An arginine on a helix of the target, a YCII-related domain-containing protein from Actinomycetaceae, stood where the heavy and light chains of an antibody Fv met.

The target sequence: MSTFAVIYTYDPAQTALTTEVRPRHREFLKMLFDKGALKASGPMAGGRALIVVDAESENKARELLADDPFNKAGVLANVEIAEWTVIYGPWA

The starting antibody: VH: QVQLQQPGAELVKPGASVKLSCKASGYTFTRYFMNWVKQRPGQGLEWIGNILPLDKSPHYNEKFKNKATLTVDTSSSTAYMQLSSLTSDDSAVYYCANSNGNYRYWGQGTLVTVSA VL: DIVMTQAAPSVPVTPGESVSISCRSSKSLVDDDGNTILYWFLQRPGQSPQLLIYRASNRASGVPDRFSGSGSGTAFTLRISRVEAEDVGVYYCLQTAFATHTFGAGTKLELK

Co-folded model of the target and the binder:
């Protein structure tokens, strides 16, 4: 089990759809948070979001987020995933 | 021009099911949420649920979770709502509405009458 | 579980005067981008709802400028200046800041 930092970059041409899907995305992330898989999430400047999850591998992190309404609605221009070694943090 | 076409009326018997249609035109059907709204005579508006045709994933108001089923047929640009186990409480006007345009476009509504 | 409250079930008005219709939400309607996801509709007898205001303060295309919306967070107001006879009907607020959308109960605008 490893920690992964995931950065979403929103497609600026799809802002209206993104806004309408966001409540479903938040419910999805709340579900992951309540199950202990999601450690943190929030918007970032520049039309981005940070999502921190635990998964057994990068592929498993991608599978975990594949059902995210944002991914399913096709509103993300880019998704970056990297394993993150947490040195300081409340979940370390 | 954006249009949402609904049949004007449906007469149905208690205990039966009915499948209401909403045919969309004038926009890219797959990329706009379709919403369904109930209004009983003399009453306010109740949101039932919506569906994004692109992923065909519906979301329901908990009150209607066991009453309504939302589907789409992307080849005909048509959204459907099936109402099951009909009772007199289901007698109402049912609207479809497009929410990606800030709920600008509404169907004319279908009057469902549940009568023995 | 979002409750939308329109405290006044009806508001009487004399044509040519101004009126305000209130709506409150049980939670903030401000999304992560700072938008307030609140709508106003007019429903005339026998008609579908007509969009008046989106995102709390933006007038929809074709809506007269005597209609305006204000408020943020949990308290919202629709203002109608110089009311006309065609403005009679039921006014609804709607929130879509959450996956389950919620209408207020409606406020009927009545002449006299």
């Amino acid at each position: 089990m490893s920690t992964f930092a995931v950065i979403y970059t929103y497609d600026p041409a799809q802002t209206a759809l993104t806004t309408e899907v966001r409540p479903r995305h938040r419910e999805f992330l709340k579900m992951l948070f309540d199950k202990g898989a999601l450690k943190a999430s929030g918007p970032m400047a520049g039309g981005r979001a940070l999502i921190v999850v635990d998964a057994e591998s990068e592929n498993k992190a991608r599978e975990l987020l594949a059902d995210d309404p944002f991914n399913k609605a096709g509103v993300l221009a880019n998704v970056e995933i990297a394993e993150w070694t947490v040195i300081y943090g409340p979940w370390a | 021009q954006v249009q949402l076409q609904q049949p004007g009326a449906e007469l149905v018997k208690p205990g039966a099911s009915v499948k209401l249609s909403c045919k969309a035109s004038g926009y890219t059907f797959t990329r706009y949420f379709m919403n369904w709204v109930k209004q009983r005579p003399g009453q306010g508006l109740e949101w039932i649920g919506n569906i994004l045709p692109l992923d065909k994933s519906p979301h329901y108001n908990e009150k209607f979770k066991n009453k309504a089923t939302l589907t789409v047929d992307t080849s005909s640009s048509t959204a459907y709502m099936q109402l099951s186990s009909l009772t007199s409480d289901d007698s109402a006007v049912y609207y479809c509405a497009n929410s990606n345009g800030n709920y600008r476009y509404w169907g004319q509504g279908t009057l469902v009458t549940v009568s023995a | 579980d979002i409750v939308m409250t329109q405290a006044a079930p009806s508001v009487p008005v004399t044509p040519g005067e101004s009126v305000s219709i209130s709506c409150r939400s049980s939670k903030s309607l401000v999304d992560d981008d700072g938008n307030t996801i609140l709508y106003w509709f007019l429903q005339r007898p026998g008609q579908s709802p007509q969009l008046l205001i989106y995102r709390a303060s933006n007038r929809a295309s074709g809506v007269p400028d005597r209609f305006s919306g204000s408020g943020s967070g949990t308290a919202f107001t629709l203002r109608i200046s110089r009311v006309e006879a065609e403005d009679v009907g039921v006014y609804y607020c709607l929130q879509t800041a959450f996956a389950t959308h919620t209408f207020g109960a409606g406020t009927k605008l009545e002449l006299k």

Structures and outcomes were computed rather than measured, with binding judged by how a model rated each predicted interface. Numbering ran sequentially along each chain. I'll mark antibody residues as heavy or light, so all others are the target's.

That arginine, Arg24, formed hydrogen bonds with heavy Asn50 and heavy Ser57 and lay against heavy Phe33 and light Ala99. Nearby, Arg22 and Arg26 paired with aspartates in CDR-L1. Each trial began from the best design so far, which I'll call the working design.

Trial 1, heavy Phe33Gly + light Asp32Gln, was predicted to be damaging. In CDR-H1, glycine traded the ring's packing against Glu20, Val21 and Arg24 for a backbone hydrogen bond to Glu20, and neighbouring contacts shifted. In CDR-L1, neutral glutamine still touched Arg26 but could not keep the salt bridge. Either loss could have been responsible.

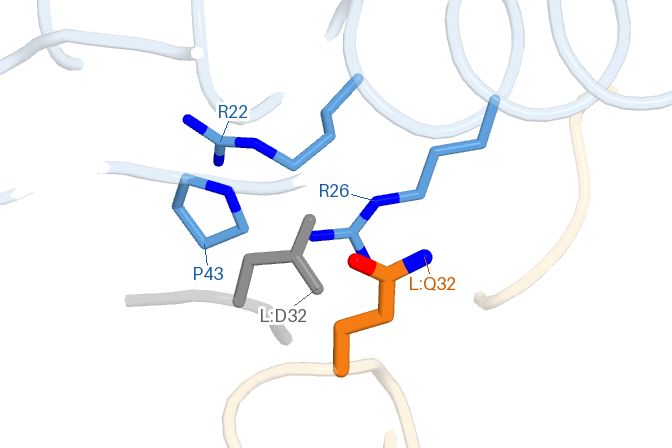
Light Asp32Gln, with the old side chain gray, the new one orange, and target Arg22, Arg26 and Pro43 blue. Here and below, any dashes link polar atoms that lie close in one sampled model; a bond that most other predictions lack is treated as absent in the text.

Trial 2, heavy Arg31His, scored about level with the working design and was not kept. This CDR-H1 arginine had hydrogen-bonded to Gln14, whereas histidine only brushed Gln14 and Leu17. The bond apparently contributed little.

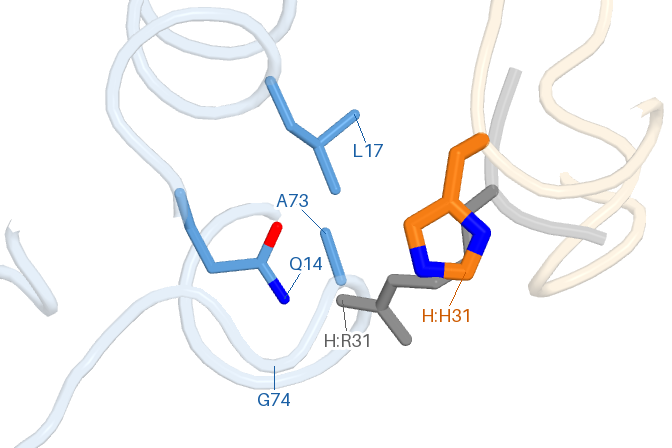
Heavy Arg31His with target Gln14, Leu17, Ala73 and Gly74.

With heavy Phe33Trp + heavy Leu52Asp, in trial 3, predicted binding was far weaker. No reliable pose emerged, so we have only the old contacts to go on. A larger ring may have crowded Glu20, Val21 and Arg24, while aspartate put a charge where the CDR-H2 leucine had made hydrophobic contact with Leu17.

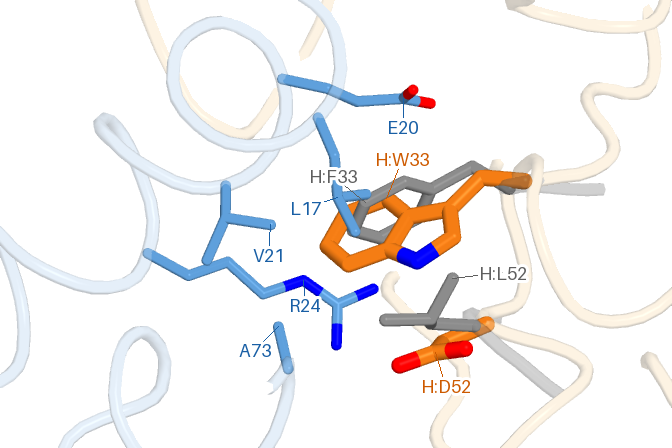
Heavy Phe33Trp + heavy Leu52Asp with target Leu17, Glu20, Val21, Arg24 and Ala73.

Trial 4, heavy Ser99Arg + light Asp31Gly, scored below the working design. In CDR-H3, arginine replaced serine's hydrogen bond to Glu20 with a salt bridge and packing. In CDR-L1, glycine gave up faint contacts with Thr19, Arg22 and Arg26, and light Asp33 lost its bridge to Arg22. Disturbing this acidic loop may have outweighed the new charge pair.

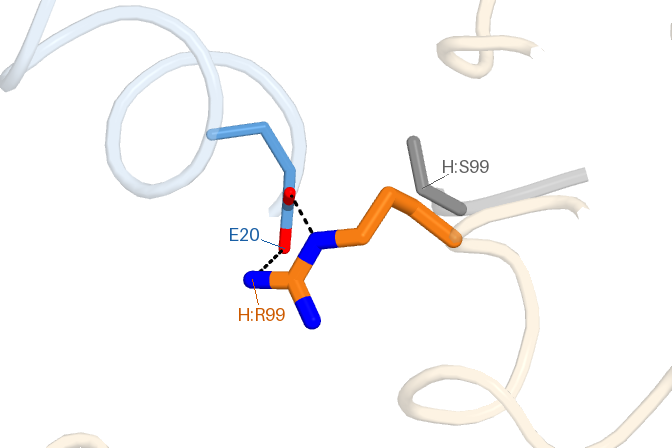
Heavy Ser99Arg beside target Glu20.

In trial 5, heavy Pro58Leu + light Asp32Glu gave weaker predicted binding. The longer glutamate bridged both Arg22 and Arg26 and reached Pro43, while leucine, like proline, only grazed Arg24. However, heavy Ser57 lost its backbone hydrogen bond to Arg24, and light Ala99 its packing against Pro23 and Arg24. A local gain seemed to have been outweighed at the centre of the site.

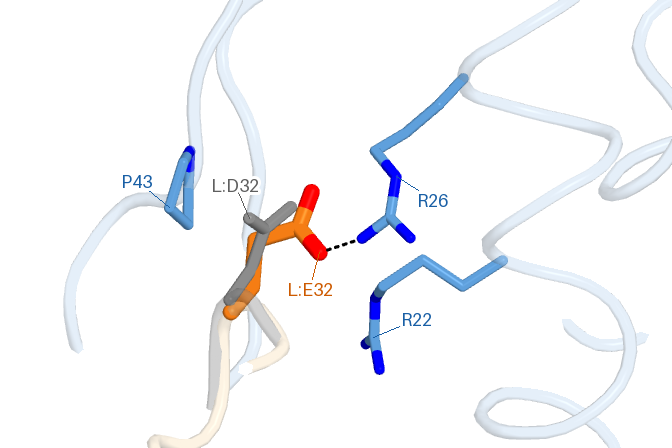
Light Asp32Glu with target Arg22, Arg26 and Pro43.

Trial 6, heavy Asp55Asn + heavy Asn100Leu, was predicted to be advantageous, and both substitutions were carried forward. The CDR-H2 aspartate had skimmed Lys72 and Ala73. Asparagine settled against Lys72 and hydrogen-bonded to its backbone, plausibly because an amide can donate a hydrogen where a carboxylate cannot. Heavy Ser57 also gained a bond to Arg24, while the CDR-H3 leucine let go of a marginal contact with Glu20. Neither substitution was tested alone.

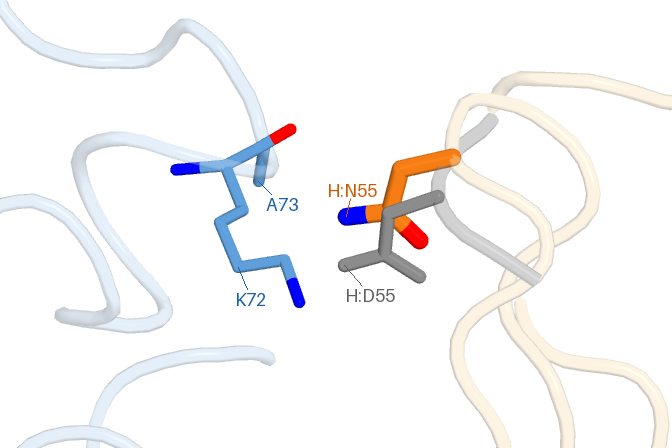
Heavy Asp55Asn beside target Lys72 and Ala73.

Heavy Arg104Lys, in trial 7, was predicted to be tolerated, with no gain, and was left behind. Neither side chain at this CDR-H3 position made lasting contact with the target, and the positive charge was preserved.

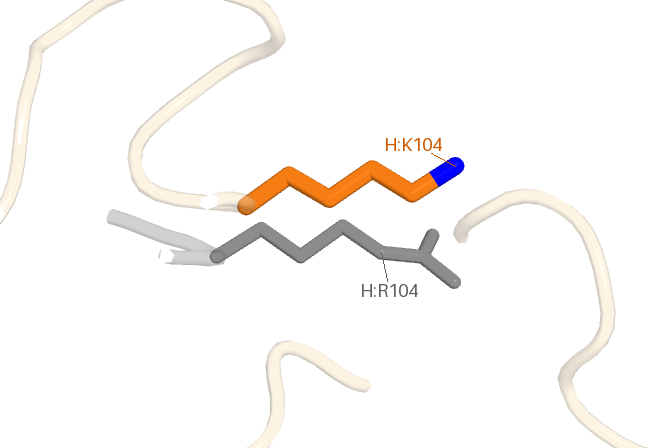
Heavy Arg104Lys, with no target residue near enough to draw.

Trial 8, heavy Pro58Tyr + light Ala97Leu, scored far below the working design. The original residues, in CDR-H2 and CDR-L3, had lightly touched Arg24 and Pro23 respectively. Larger side chains may not have fitted, but the modelled pose was too uncertain to tell.

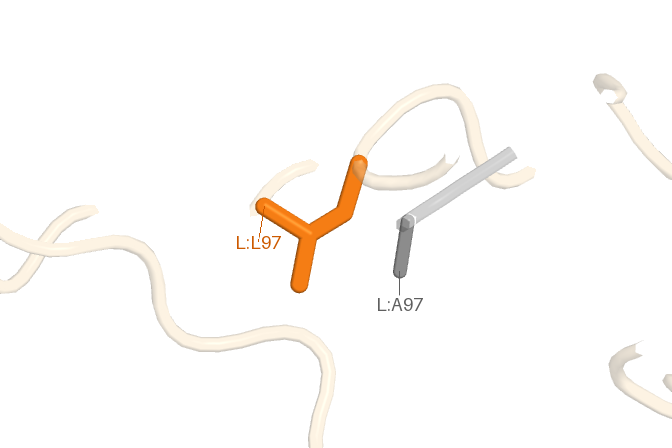
Light Ala97Leu, with no target residue within drawing distance.

Trial 9, heavy Ile51Tyr + light Ala97Trp, was predicted to be severely damaging. Tyrosine in CDR-H2 merely brushed Arg24, as isoleucine had. Tryptophan reached Arg22 and Arg26, but light Asp32 stopped packing against Arg22, and the hydrogen bond from heavy Asn55 moved from the backbone of Lys72 to that of Ala73. The added bulk may have displaced better interactions.

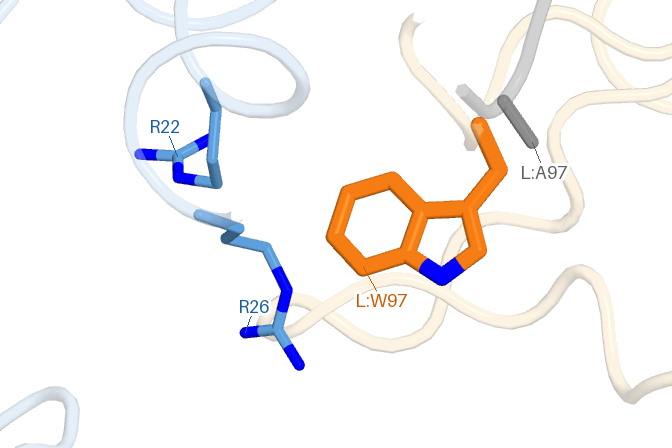
Light Ala97Trp with target Arg22 and Arg26.

For heavy Ile51Asp + light Phe98Ile, in trial 10, predicted binding was much weaker. The CDR-L3 position kept its slight contact with Pro23, but the aspartate had no steady partner on the target. Hydrogen bonds from heavy Asn55 to Lys72 and from heavy Ser57 to Arg24 disappeared, suggesting that a charge in place of isoleucine had unsettled CDR-H2.

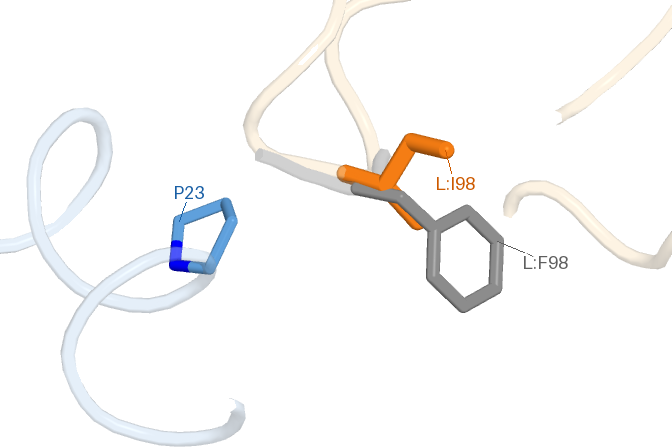
Light Phe98Ile beside target Pro23.

Trial 11, heavy Tyr103Leu + light Ile37Leu, scored above the working design and replaced it. Neither position, in CDR-H3 and CDR-L1 respectively, held steady contact with the target before or after. The contacts did not explain this gain, though loop shape may have played a part.

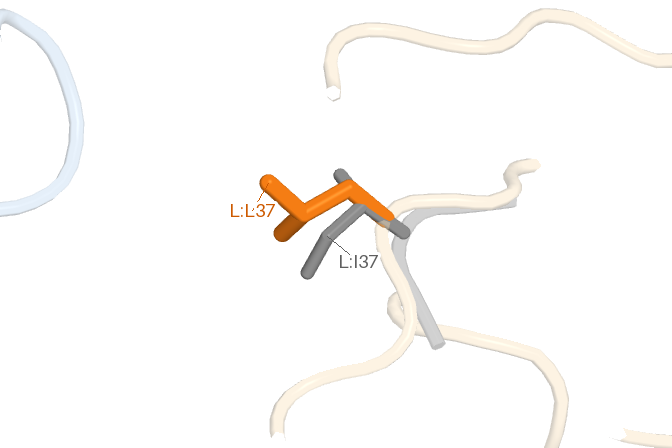
Light Ile37Leu, with no target residue close enough to show.

Trial 12, heavy Arg31Lys + light Phe98Tyr, left predicted binding about unchanged and was not adopted. Lysine gave up the Gln14 hydrogen bond and only grazed Leu17, again suggesting that the bond was dispensable. Tyrosine preserved both the aromatic ring and its faint contact with Pro23.

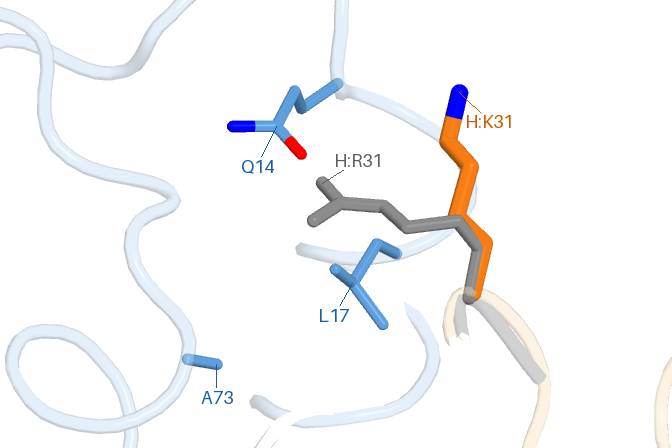
Heavy Arg31Lys with target Gln14, Leu17 and Ala73.

In trial 13, heavy Phe29Asp made predicted binding stronger and was kept. Neither residue at this CDR-H1 position engaged the target steadily, but nearby heavy Arg31 now leaned against Leu17. Here a single substitution earned the credit, probably acting indirectly through the loop.

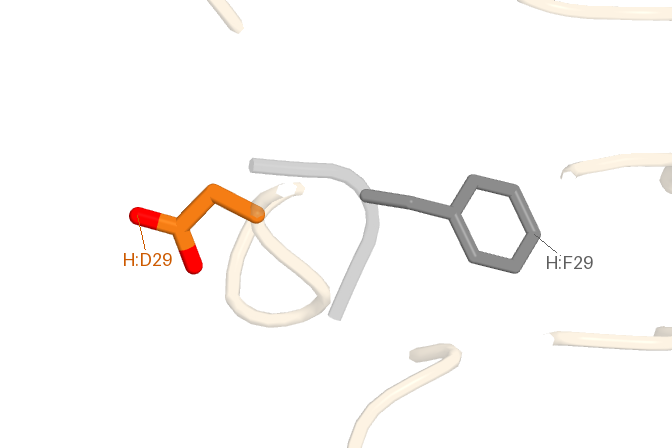
Heavy Phe29Asp, with the target too distant to draw.

Trial 14, heavy Ser99His + light Leu37Thr, was predicted to be damaging. By then the serine only brushed Glu20, and histidine did no more. The smaller, polar threonine lost a slight contact that leucine had developed with Thr19. Light Asp31 also lost a salt bridge it had acquired with Arg22, which may explain the decline.

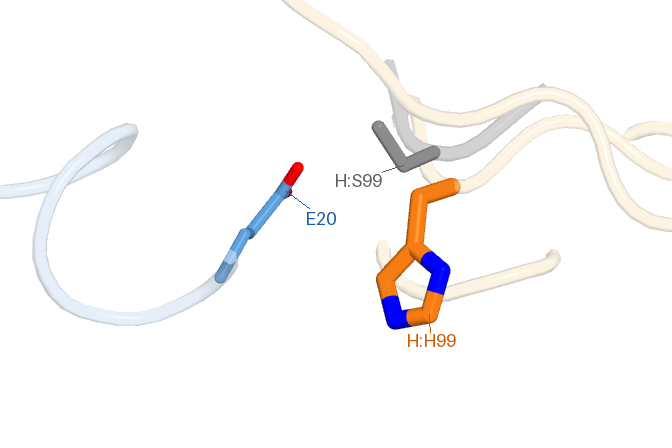
Heavy Ser99His beside target Glu20.

Light Ala99Tyr, in trial 15, scored below the working design. This CDR-L3 alanine had nestled against Arg24 and Glu27. Tyrosine kept only Glu27, and new packing between light Leu37 and Thr19 did not compensate. The space beside Arg24 seemed to suit a methyl group better than a ring.

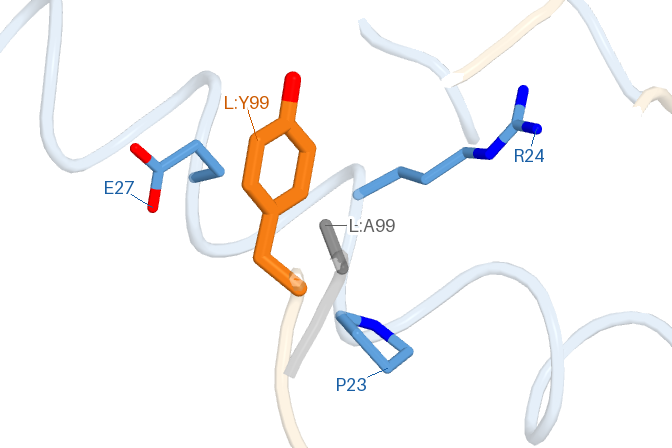
Light Ala99Tyr with target Pro23, Arg24 and Glu27.

With heavy Arg31His + light Thr96Asp, in trial 16, predicted binding was weaker. Histidine stayed against Leu17 but lost the Gln14 bond. The CDR-L3 aspartate skimmed Pro23 as threonine had, and light Ala99 gained packing there. Histidine had been tolerated in trial 2, which cast suspicion on the new charge, although the working design had since changed.

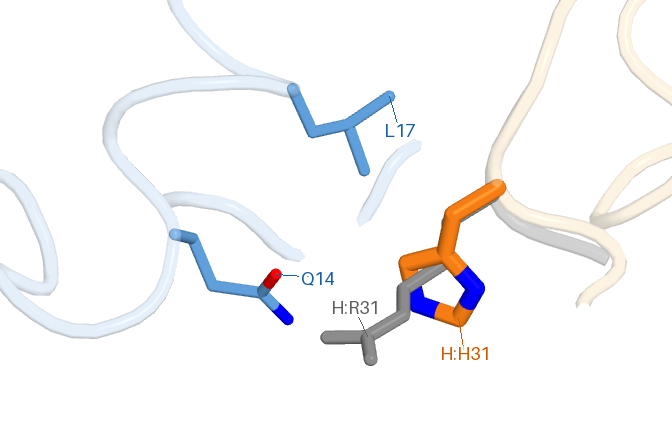
Heavy Arg31His with target Gln14 and Leu17.

Trial 17, heavy Leu54Thr + light Phe98Leu, scored below the working design. The shorter threonine in CDR-H2 lost leucine's hydrophobic contact with Ala73, while the light-chain position still only grazed Pro23. Heavy Leu52 picked up Ala73 and light Ala99 picked up Pro23, but these contacts apparently could not offset the loss of the leucine, the aromatic ring, or both.

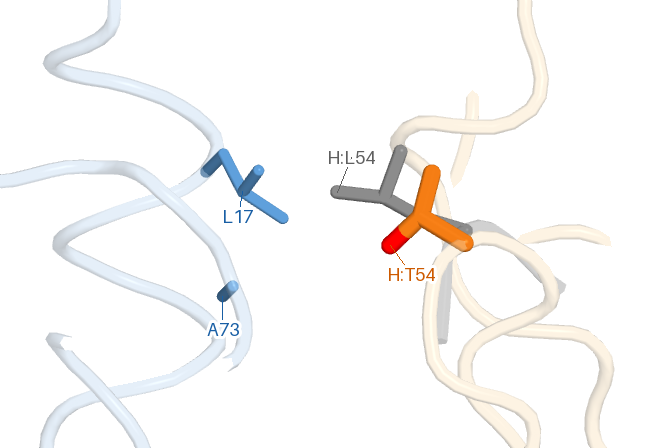
Heavy Leu54Thr with target Leu17 and Ala73.

The best design was therefore the one from trial 13, carrying heavy Phe29Asp + heavy Asp55Asn + heavy Asn100Leu + heavy Tyr103Leu + light Ile37Leu. It scored far above the start, and its interface was predicted with confidence.

Its sequence: VH: QVQLQQPGAELVKPGASVKLSCKASGYTDTRYFMNWVKQRPGQGLEWIGNILPLNKSPHYNEKFKNKATLTVDTSSSTAYMQLSSLTSDDSAVYYCANSLGNLRYWGQGTLVTVSA VL: DIVMTQAAPSVPVTPGESVSISCRSSKSLVDDDGNTLLYWFLQRPGQSPQLLIYRASNRASGVPDRFSGSGSGTAFTLRISRVEAEDVGVYYCLQTAFATHTFGAGTKLELK

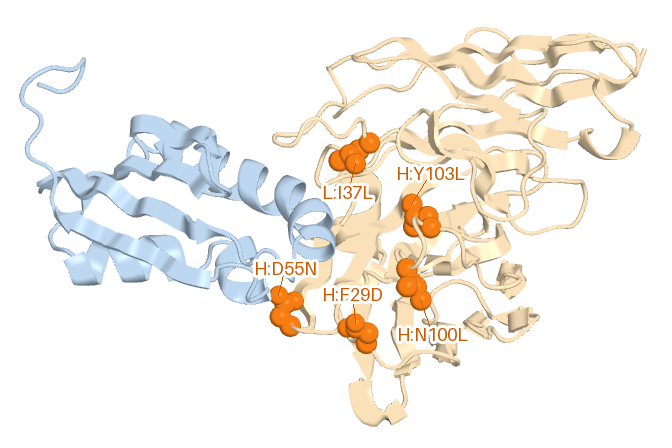
The whole final complex, with the target pale blue, the antibody pale orange, and side chains that differ from the start as orange spheres.

So what did this target want from a binder? The predictions favored surrounding Arg24 with hydrogen-bonding partners at heavy Asn50 and heavy Ser57, a phenyl ring at heavy Phe33, and a small side chain at light Ala99. They favored aspartates at light positions 31 to 33 facing Arg22 and Arg26, and leucines at heavy positions 52 and 54 against Leu17 and Ala73. An amide at heavy position 55 appeared to suit the backbone of Lys72, while heavy position 31 accepted some variety. Loop residues outside the contact surface were also worth changing.

The predictions argued against variants that removed or enlarged the heavy Phe33 ring, stripped charge from CDR-L1, replaced heavy Ile51 or heavy Pro58, or added bulk at light positions 97 and 99, though most of that evidence came from paired substitutions. Above all, they favored keeping the network around the three target arginines intact over adding new contacts at its expense.